Mutating a nanobody against glucose-6-phosphate isomerase

The target is glucose-6-phosphate isomerase from a Chloroflexota bacterium: MTEFEPELIHNNERYKVEDTNFKFFTMSRTLLHPNQSTRGHSHPWPEIYVCTDGEGILILENPDEILDIKKGDLHKISSNRFHKVETIDGIEFHCFFQGVREH

The starting nanobody, numbered sequentially along its chain, is: QVQLQESGGGLVQAGGSLRLSCAASGSISRILGMGWYRQAPGKQREFVAISGLVSIEYAGSVKGRFTISRDNAKNTVYLQMNSLEPEDTAVYYCNVVTRSGDYWGQGTQVTVSA

Predicted structure:
Amino acid sequence: MTEFEPELIHNNERYKVEDTNFKFFTMSRTLLHPNQSTRGHSHPWPEIYVCTDGEGILILENPDEILDIKKGDLHKISSNRFHKVETIDGIEFHCFFQGVREH
Amino acid sequence: QVQLQESGGGLVQAGGSLRLSCAASGSISRILGMGWYRQAPGKQREFVAISGLVSIEYAGSVKGRFTISRDNAKNTVYLQMNSLEPEDTAVYYCNVVTRSGDYWGQGTQVTVSA
């Protein structure tokens, strides 16, 4: 019996994104390809980002901040705060949020 | 540990152009981003533009009129300001974000006359 099956959300030249639903929260695994950035956005739920491989930067708005993000780093992203990840050599990070992804 | 040298400010008539530059020197660790902020009299410092690793972001009020660029070999960031308006009058600050900390320039005055 298979548990916690990942669902493929995106798989393109920018990144590969898979969601695993754990009943009360989602773990979203993102593999951001070299020389790419995520689409910047905000949403009403907070998230926790954990970098598991590679490195890059986390760009936040107001106050505008740029944070280093490398293997082992953890960043909390507040509700409604713009955020974007960029990388030169590729980065893998996991996002944790309550509930499921809204499209 | 990082020194910033800003230049390019001054007085210009509305509709005119100016180009700001900011060169970073000293013990420079990995640069995460370079950008520009401004502060008008009686107002809070506000974001203008930033160049990250891959992408560039602008404040809505300057998008289409201002262009940020970098010369990574010289650790220098530029701000080309076109179609200047009196509301762009402010002290403009260079900001360099590194792994070890944030650095700010001393500011350069930009004054746009009607």

Every structure and binding change described here is a computed prediction, not a measurement.

If the binder carried Leu32Phe, would its binding to the target be expected to get stronger?

Prediction: No, it would weaken instead. Leu32, in the binder's CDR1 loop, rests against target Ile57 and Asp68. With the larger phenylalanine, the binder cannot be placed reliably on the target, so there are no new contacts to explain the loss. The starting design remains the running best.

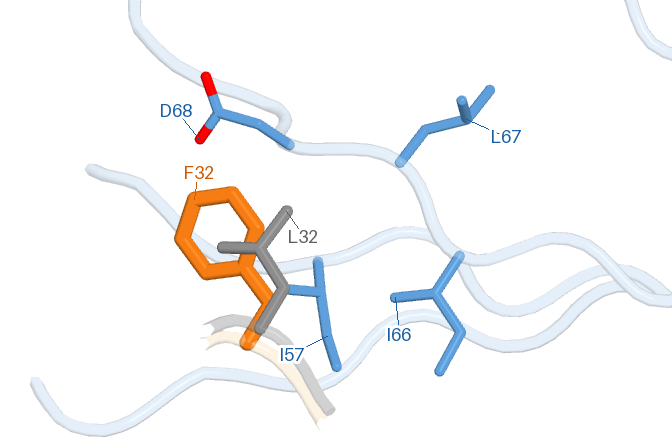
Leu32Phe, with the old side chain in gray, the new one in orange, and target Ile57, Ile66, Leu67 and Asp68 in blue. Here and below, any dashes link polar atoms that lie close in one sampled model; the description keeps to bonds found in a majority of the models.

Is the Ser55Ile variant predicted to be an improvement on the running best?

Prediction: No, a step backward. Ser55 in CDR2 hydrogen-bonds to target Lys84 and Glu86, with a backbone hydrogen bond to Glu86 as well. Isoleucine has no hydroxyl to offer these charged partners, which may explain the setback, though the variant's position is too uncertain to tell.

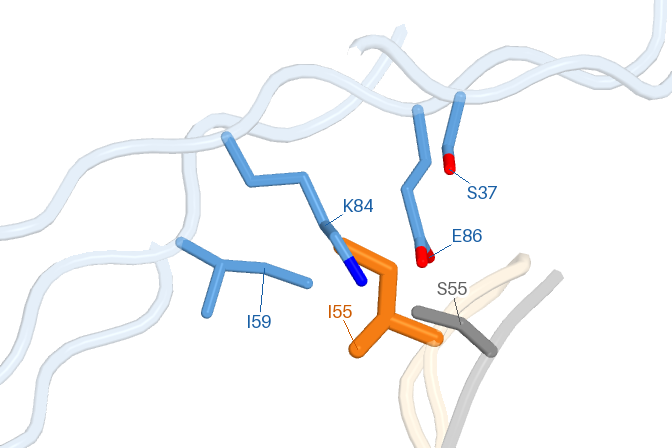
Ser55Ile laid onto the earlier design's pose, beside target Ser37, Ile59, Lys84 and Glu86.

Is the Leu53Ile variant a stronger predicted binder than the running best?

Prediction: No, weaker. Leu53 in CDR2 lies against target Gly56, Ile57, Glu86 and Ile88 and makes a backbone hydrogen bond to Glu86. Isoleucine branches closer to the backbone, but no dependable arrangement emerges for the variant, leaving the cause open.

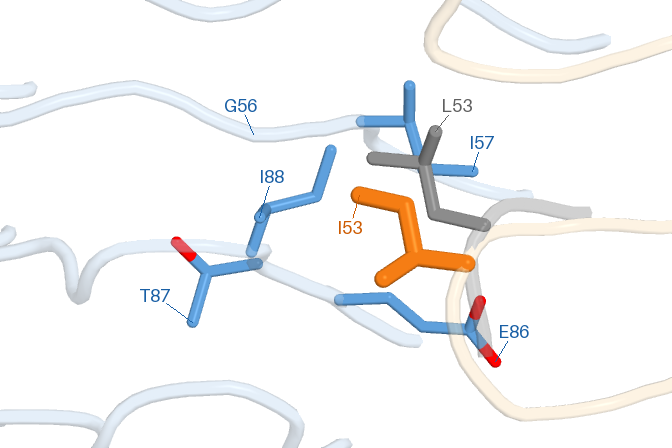
Leu53Ile beside target Gly56, Ile57, Glu86, Thr87 and Ile88.

What does Arg99Phe do to the modelled interaction with the target?

Prediction: It loosens the interaction. Arg99 in CDR3 forms salt bridges with target Glu55 and Asp68. The variant settles into no clear binding position, plausibly because an uncharged ring cannot pair with these acidic side chains.

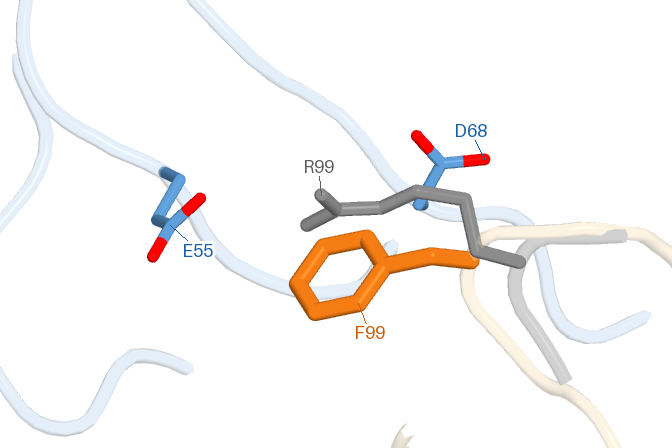
Arg99Phe beside target Glu55 and Asp68.

Does Gly52Leu make the binder bind the target better in the model?

Prediction: Yes, binding goes up by a large margin. Gly52 in CDR2 only grazes target Ile57 and Glu86, whereas leucine packs against both and reaches Ile59 and Ile66. It probably fills an empty space over these isoleucines, shielding their nonpolar surface from water.

The surrounding contacts shift too. Binder Phe47 and Ile50 leave target Asp64 and Ile66, respectively, for Pro63, and binder Glu57 gains contact with target Asn62. Gly52Leu is carried forward in the new running best.

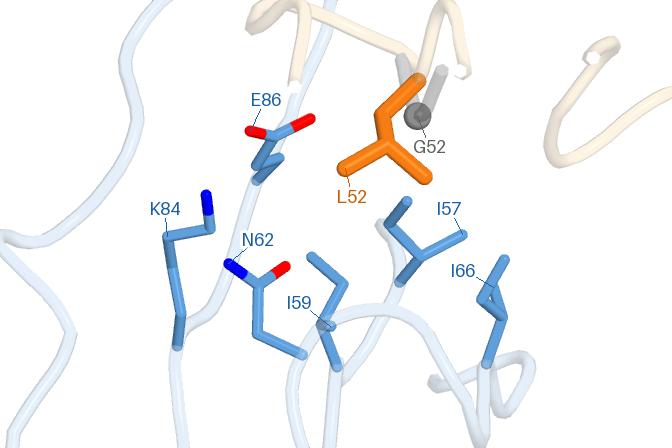
Gly52Leu among target Ile57, Ile59, Asn62, Ile66, Lys84 and Glu86.

If the binder carried Ile56Thr, would its predicted binding get stronger?

Prediction: No, binding would stay about the same. Neither isoleucine nor the smaller, more polar threonine keeps a steady contact with the target from this CDR2 position, which likely explains the indifference. The mutation is not kept.

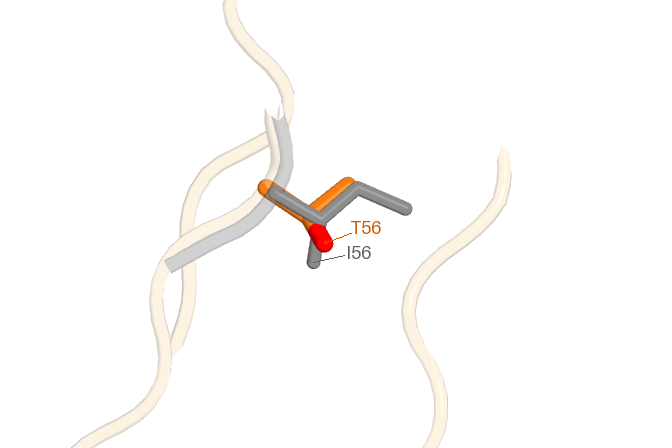
Ile56Thr, with no target residue near enough to be drawn.

Is Leu53Ile, now alongside Leu52, predicted to improve on the running best?

Prediction: No, roughly equal. Isoleucine trades contact with target Gly56 for Thr87 while keeping Ile57, Glu86, Ile88 and the backbone hydrogen bond. A mutation that hurts the starting design is tolerated here, perhaps because Leu52 steadies the loop. Leu53 stays.

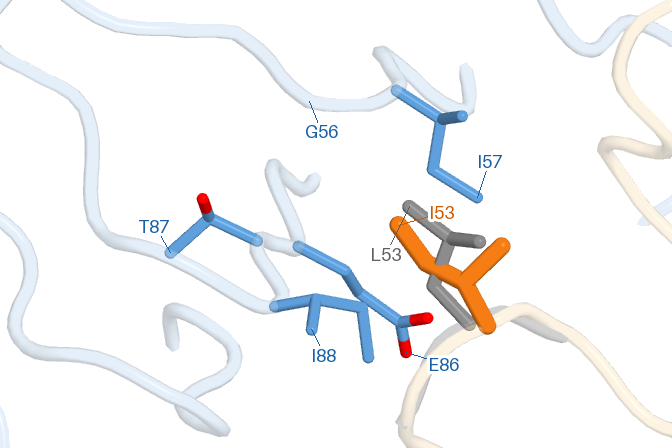
Leu53Ile near target Gly56, Ile57, Glu86, Thr87 and Ile88.

Is the Leu53Phe variant expected to bind more strongly than the running best?

Prediction: No, equivalent. The ring keeps all of leucine's partners and adds target Thr87. Elsewhere, packing is lost between binder Arg30 and target Glu55, and between binder Leu52 and target Glu86. The gain and losses may cancel, and the running best is unchanged.

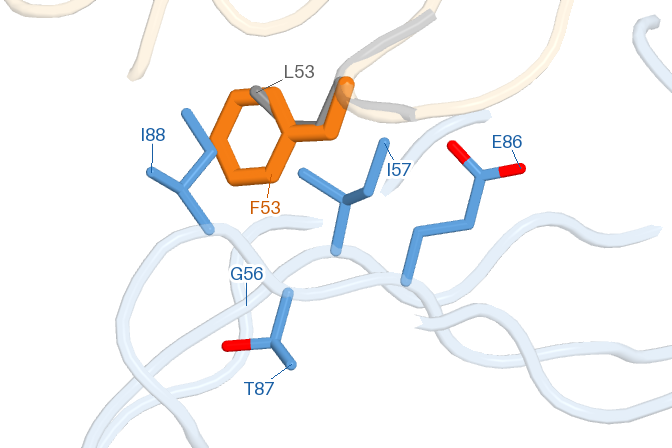
Leu53Phe beside target Gly56, Ile57, Glu86, Thr87 and Ile88.

What does Leu32Ile do to the computed interaction with the target?

Prediction: It loosens the interaction. In the running best, binder Leu32 touches target Ile57, Ile66 and Asp68, and isoleucine loses Asp68. Binder Arg30, Leu52 and Leu53 also lose their packing against target Glu55, Ile57 and Gly56, respectively. Since leucine and isoleucine are equal in size, shape is the likely cause.

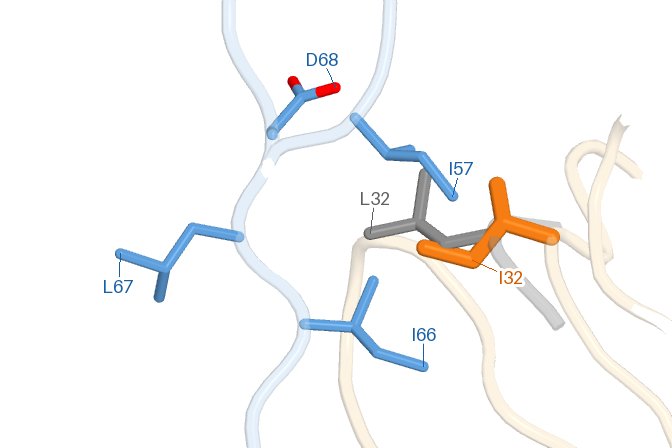
Leu32Ile beside target Ile57, Ile66, Leu67 and Asp68.

Does Leu52Ile improve predicted binding to the target?

Prediction: No, it binds far worse. Binder Leu52 spans target Ile57, Ile59, Ile66 and Glu86, but isoleucine retains only Ile59, and binder Leu53 slips off target Gly56. Being hydrophobic is apparently not enough here. Leucine branches farther from the backbone, which may let it spread across the patch.

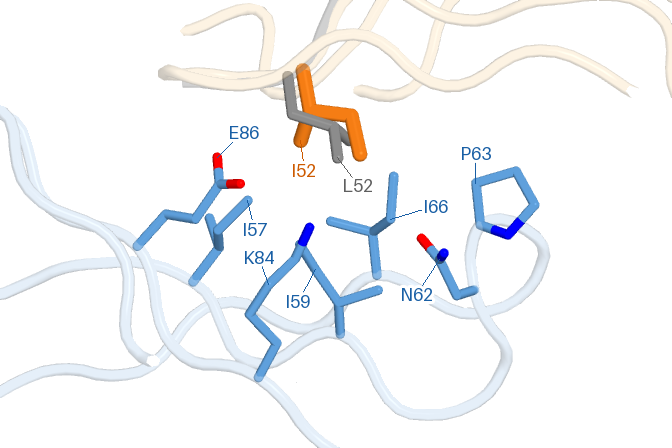
Leu52Ile among target residues including Ile57, Ile59, Ile66 and Glu86.

If the binder carried Val97Ile, would its modelled binding get stronger?

Prediction: No, binding would stay about the same. Val97 in CDR3 sits against target Ile66, which isoleucine only brushes despite its extra carbon. Binder Leu52 also loses contact with target Glu86. Neither change seems to matter much, and valine stays.

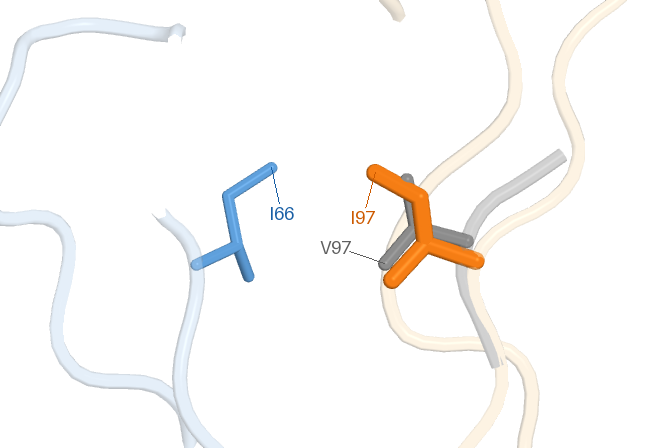
Val97Ile beside target Ile66.

Is the Leu53Asn variant predicted to be an improvement on the running best?

Prediction: No, a large step backward. Of leucine's partners, asparagine keeps only target Ile88, and the backbone hydrogen bond to Glu86 disappears. Binder Ser55 loses its hydrogen bond to target Lys84, binder Glu57 leaves target Asn62, and binder Arg99 comes near target Lys70, another positive charge. Since isoleucine and phenylalanine are tolerated in this same design, position 53 probably needs a nonpolar side chain to keep CDR2 seated.

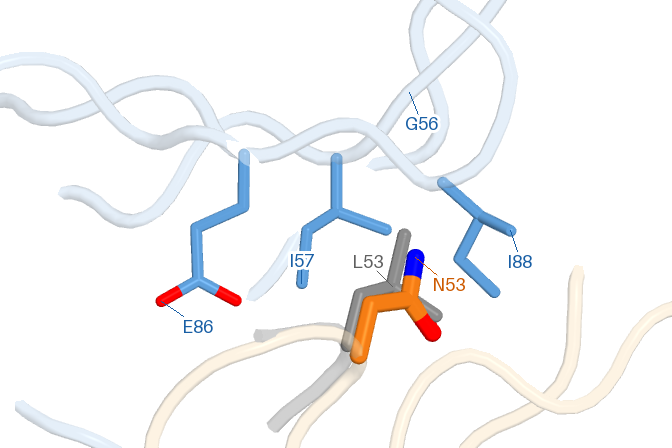
Leu53Asn beside target Gly56, Ile57, Glu86 and Ile88.

Is the Glu57Asp variant a stronger predicted binder than the running best?

Prediction: No, equivalent. Glu57 in CDR2 touches target Asn62 and forms a salt bridge with Lys84. The shorter aspartate gives up the bridge and hydrogen-bonds to Asn62. Either the new bond compensates or the bridge contributes little. Glutamate stays.

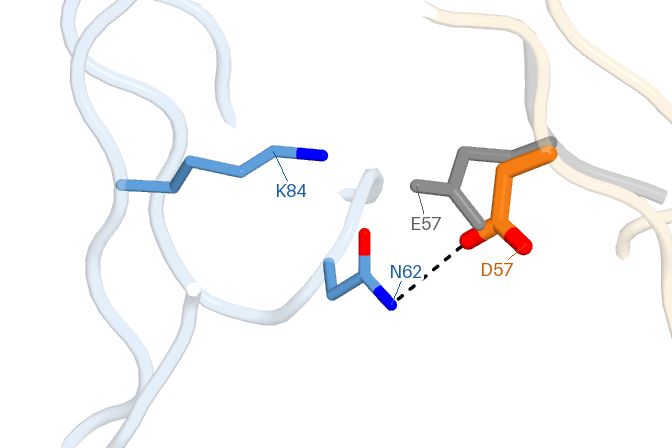
Glu57Asp beside target Asn62 and Lys84.

What does Arg30His do to the modelled interaction with the target?

Prediction: Nothing notable; the interaction holds. Arg30 in CDR1 lies against target Glu55 and forms a salt bridge with it, while histidine makes no lasting contact. The bridge seems dispensable, perhaps because binder Arg99 also pairs with Glu55. The mutation is not kept.

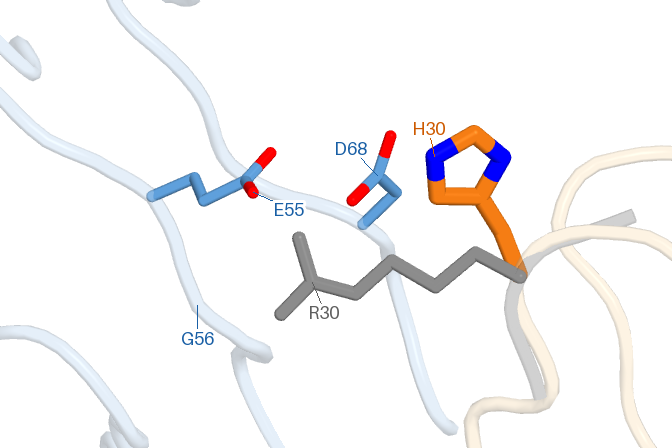
Arg30His near target Glu55, Gly56 and Asp68.

Does Arg30Gly make the binder bind better in the model?

Prediction: No, binding stays about the same. Removing the side chain altogether again removes the contact with target Glu55, at no clear cost. This supports the idea that binder position 30 carries little of the interface. The running best keeps arginine.

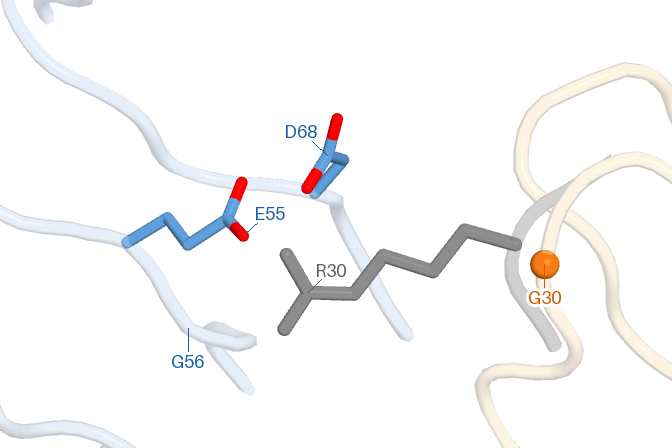
Arg30Gly near target Glu55, Gly56 and Asp68.

If the binder carried Leu32Phe alongside Leu52, would its predicted binding get stronger?

Prediction: Yes, it would get stronger. Phenylalanine touches the same target residues as leucine, namely Ile57, Ile66 and Asp68, so the partners alone do not explain the gain. The broader ring may cover them more fully. Because the same mutation sets back the starting design, its benefit appears to depend on how Leu52 seats the binder. Leu32Phe joins Gly52Leu in the running best.

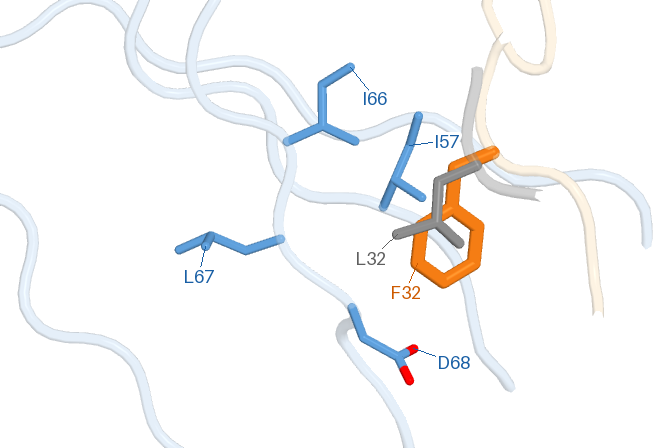
Leu32Phe beside target Ile57, Ile66, Leu67 and Asp68.

Is the Arg30Lys variant predicted to improve on the running best?

Prediction: No, roughly equal. Lysine preserves the positive charge and the salt bridge to target Glu55, though not arginine's packing against it. This fits the tolerance already seen at the position, and arginine stays.

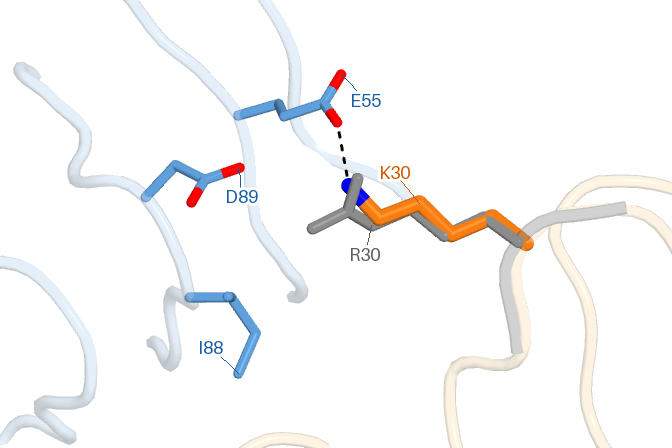
Arg30Lys near target Glu55, Ile88 and Asp89.

Is the Ile50Phe variant expected to bind more strongly than the running best?

Prediction: No, equivalent. Ile50 in CDR2 rests on target Pro63, and phenylalanine reaches Ile66 as well. The added contact may bring little because binder Phe32, Leu52 and Val97 already meet that residue. The mutation is not kept.

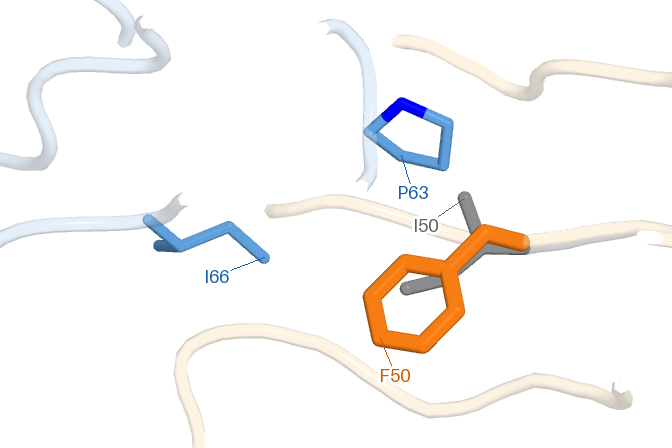
Ile50Phe beside target Pro63 and Ile66.

What does Arg99Thr do to the computed interaction with the target?

Prediction: It loosens the interaction. Short, neutral threonine loses the salt bridges to target Glu55 and Asp68 and scarcely reaches the latter. Binder Leu53 also loses contact with target Gly56. Together with Arg99Phe, this suggests that the acidic pair favors a long, positively charged partner, and Arg99 stays.

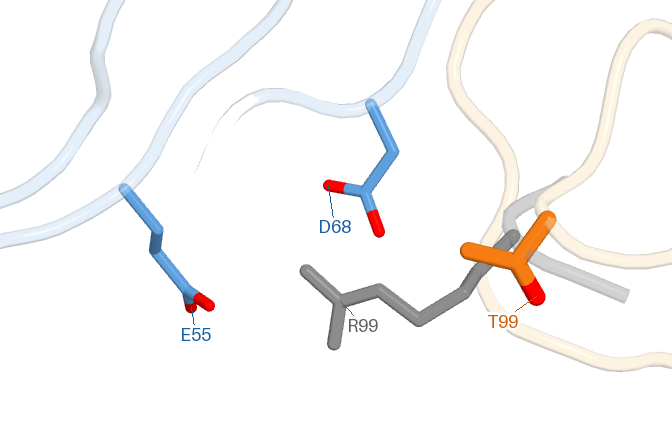
Arg99Thr beside target Glu55 and Asp68.

The best design overall is Leu32Phe+Gly52Leu. It is predicted to bind far better than the starting nanobody, although confidence in its modelled interface is only moderate.

Its sequence is: QVQLQESGGGLVQAGGSLRLSCAASGSISRIFGMGWYRQAPGKQREFVAISLLVSIEYAGSVKGRFTISRDNAKNTVYLQMNSLEPEDTAVYYCNVVTRSGDYWGQGTQVTVSA

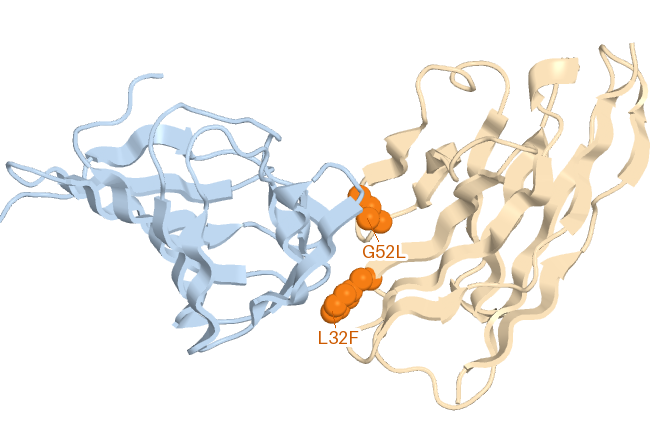
The whole final complex, with the target in pale blue, the binder in pale orange, and the side chains of Leu32Phe+Gly52Leu as orange spheres.

What does this target want from a binder? Above all, the predictions favor well-fitted nonpolar side chains over target Ile57, Ile59, Ile66 and Ile88. Leucine at binder position 52 brings the largest gain. With it in place, position 32 does best with phenylalanine, and position 53 accepts leucine, isoleucine or phenylalanine.

Around that core, the predictions favor keeping binder Ser55 to hydrogen-bond with target Lys84 and Glu86, and binder Arg99 to pair with target Glu55 and Asp68. The best design also retains backbone hydrogen bonds between binder residues 53 to 55 and target Glu86. Binder positions 30, 50, 56, 57 and 97 tolerate the substitutions tried but gain nothing from them.

The predictions argue against glycine at binder position 52, isoleucine at 32, 52 or 55, polar asparagine at 53, and an uncharged residue at 99. They also favor filling position 52 before judging the other nonpolar positions, since both Phe32 and Ile53 fare differently once leucine is there.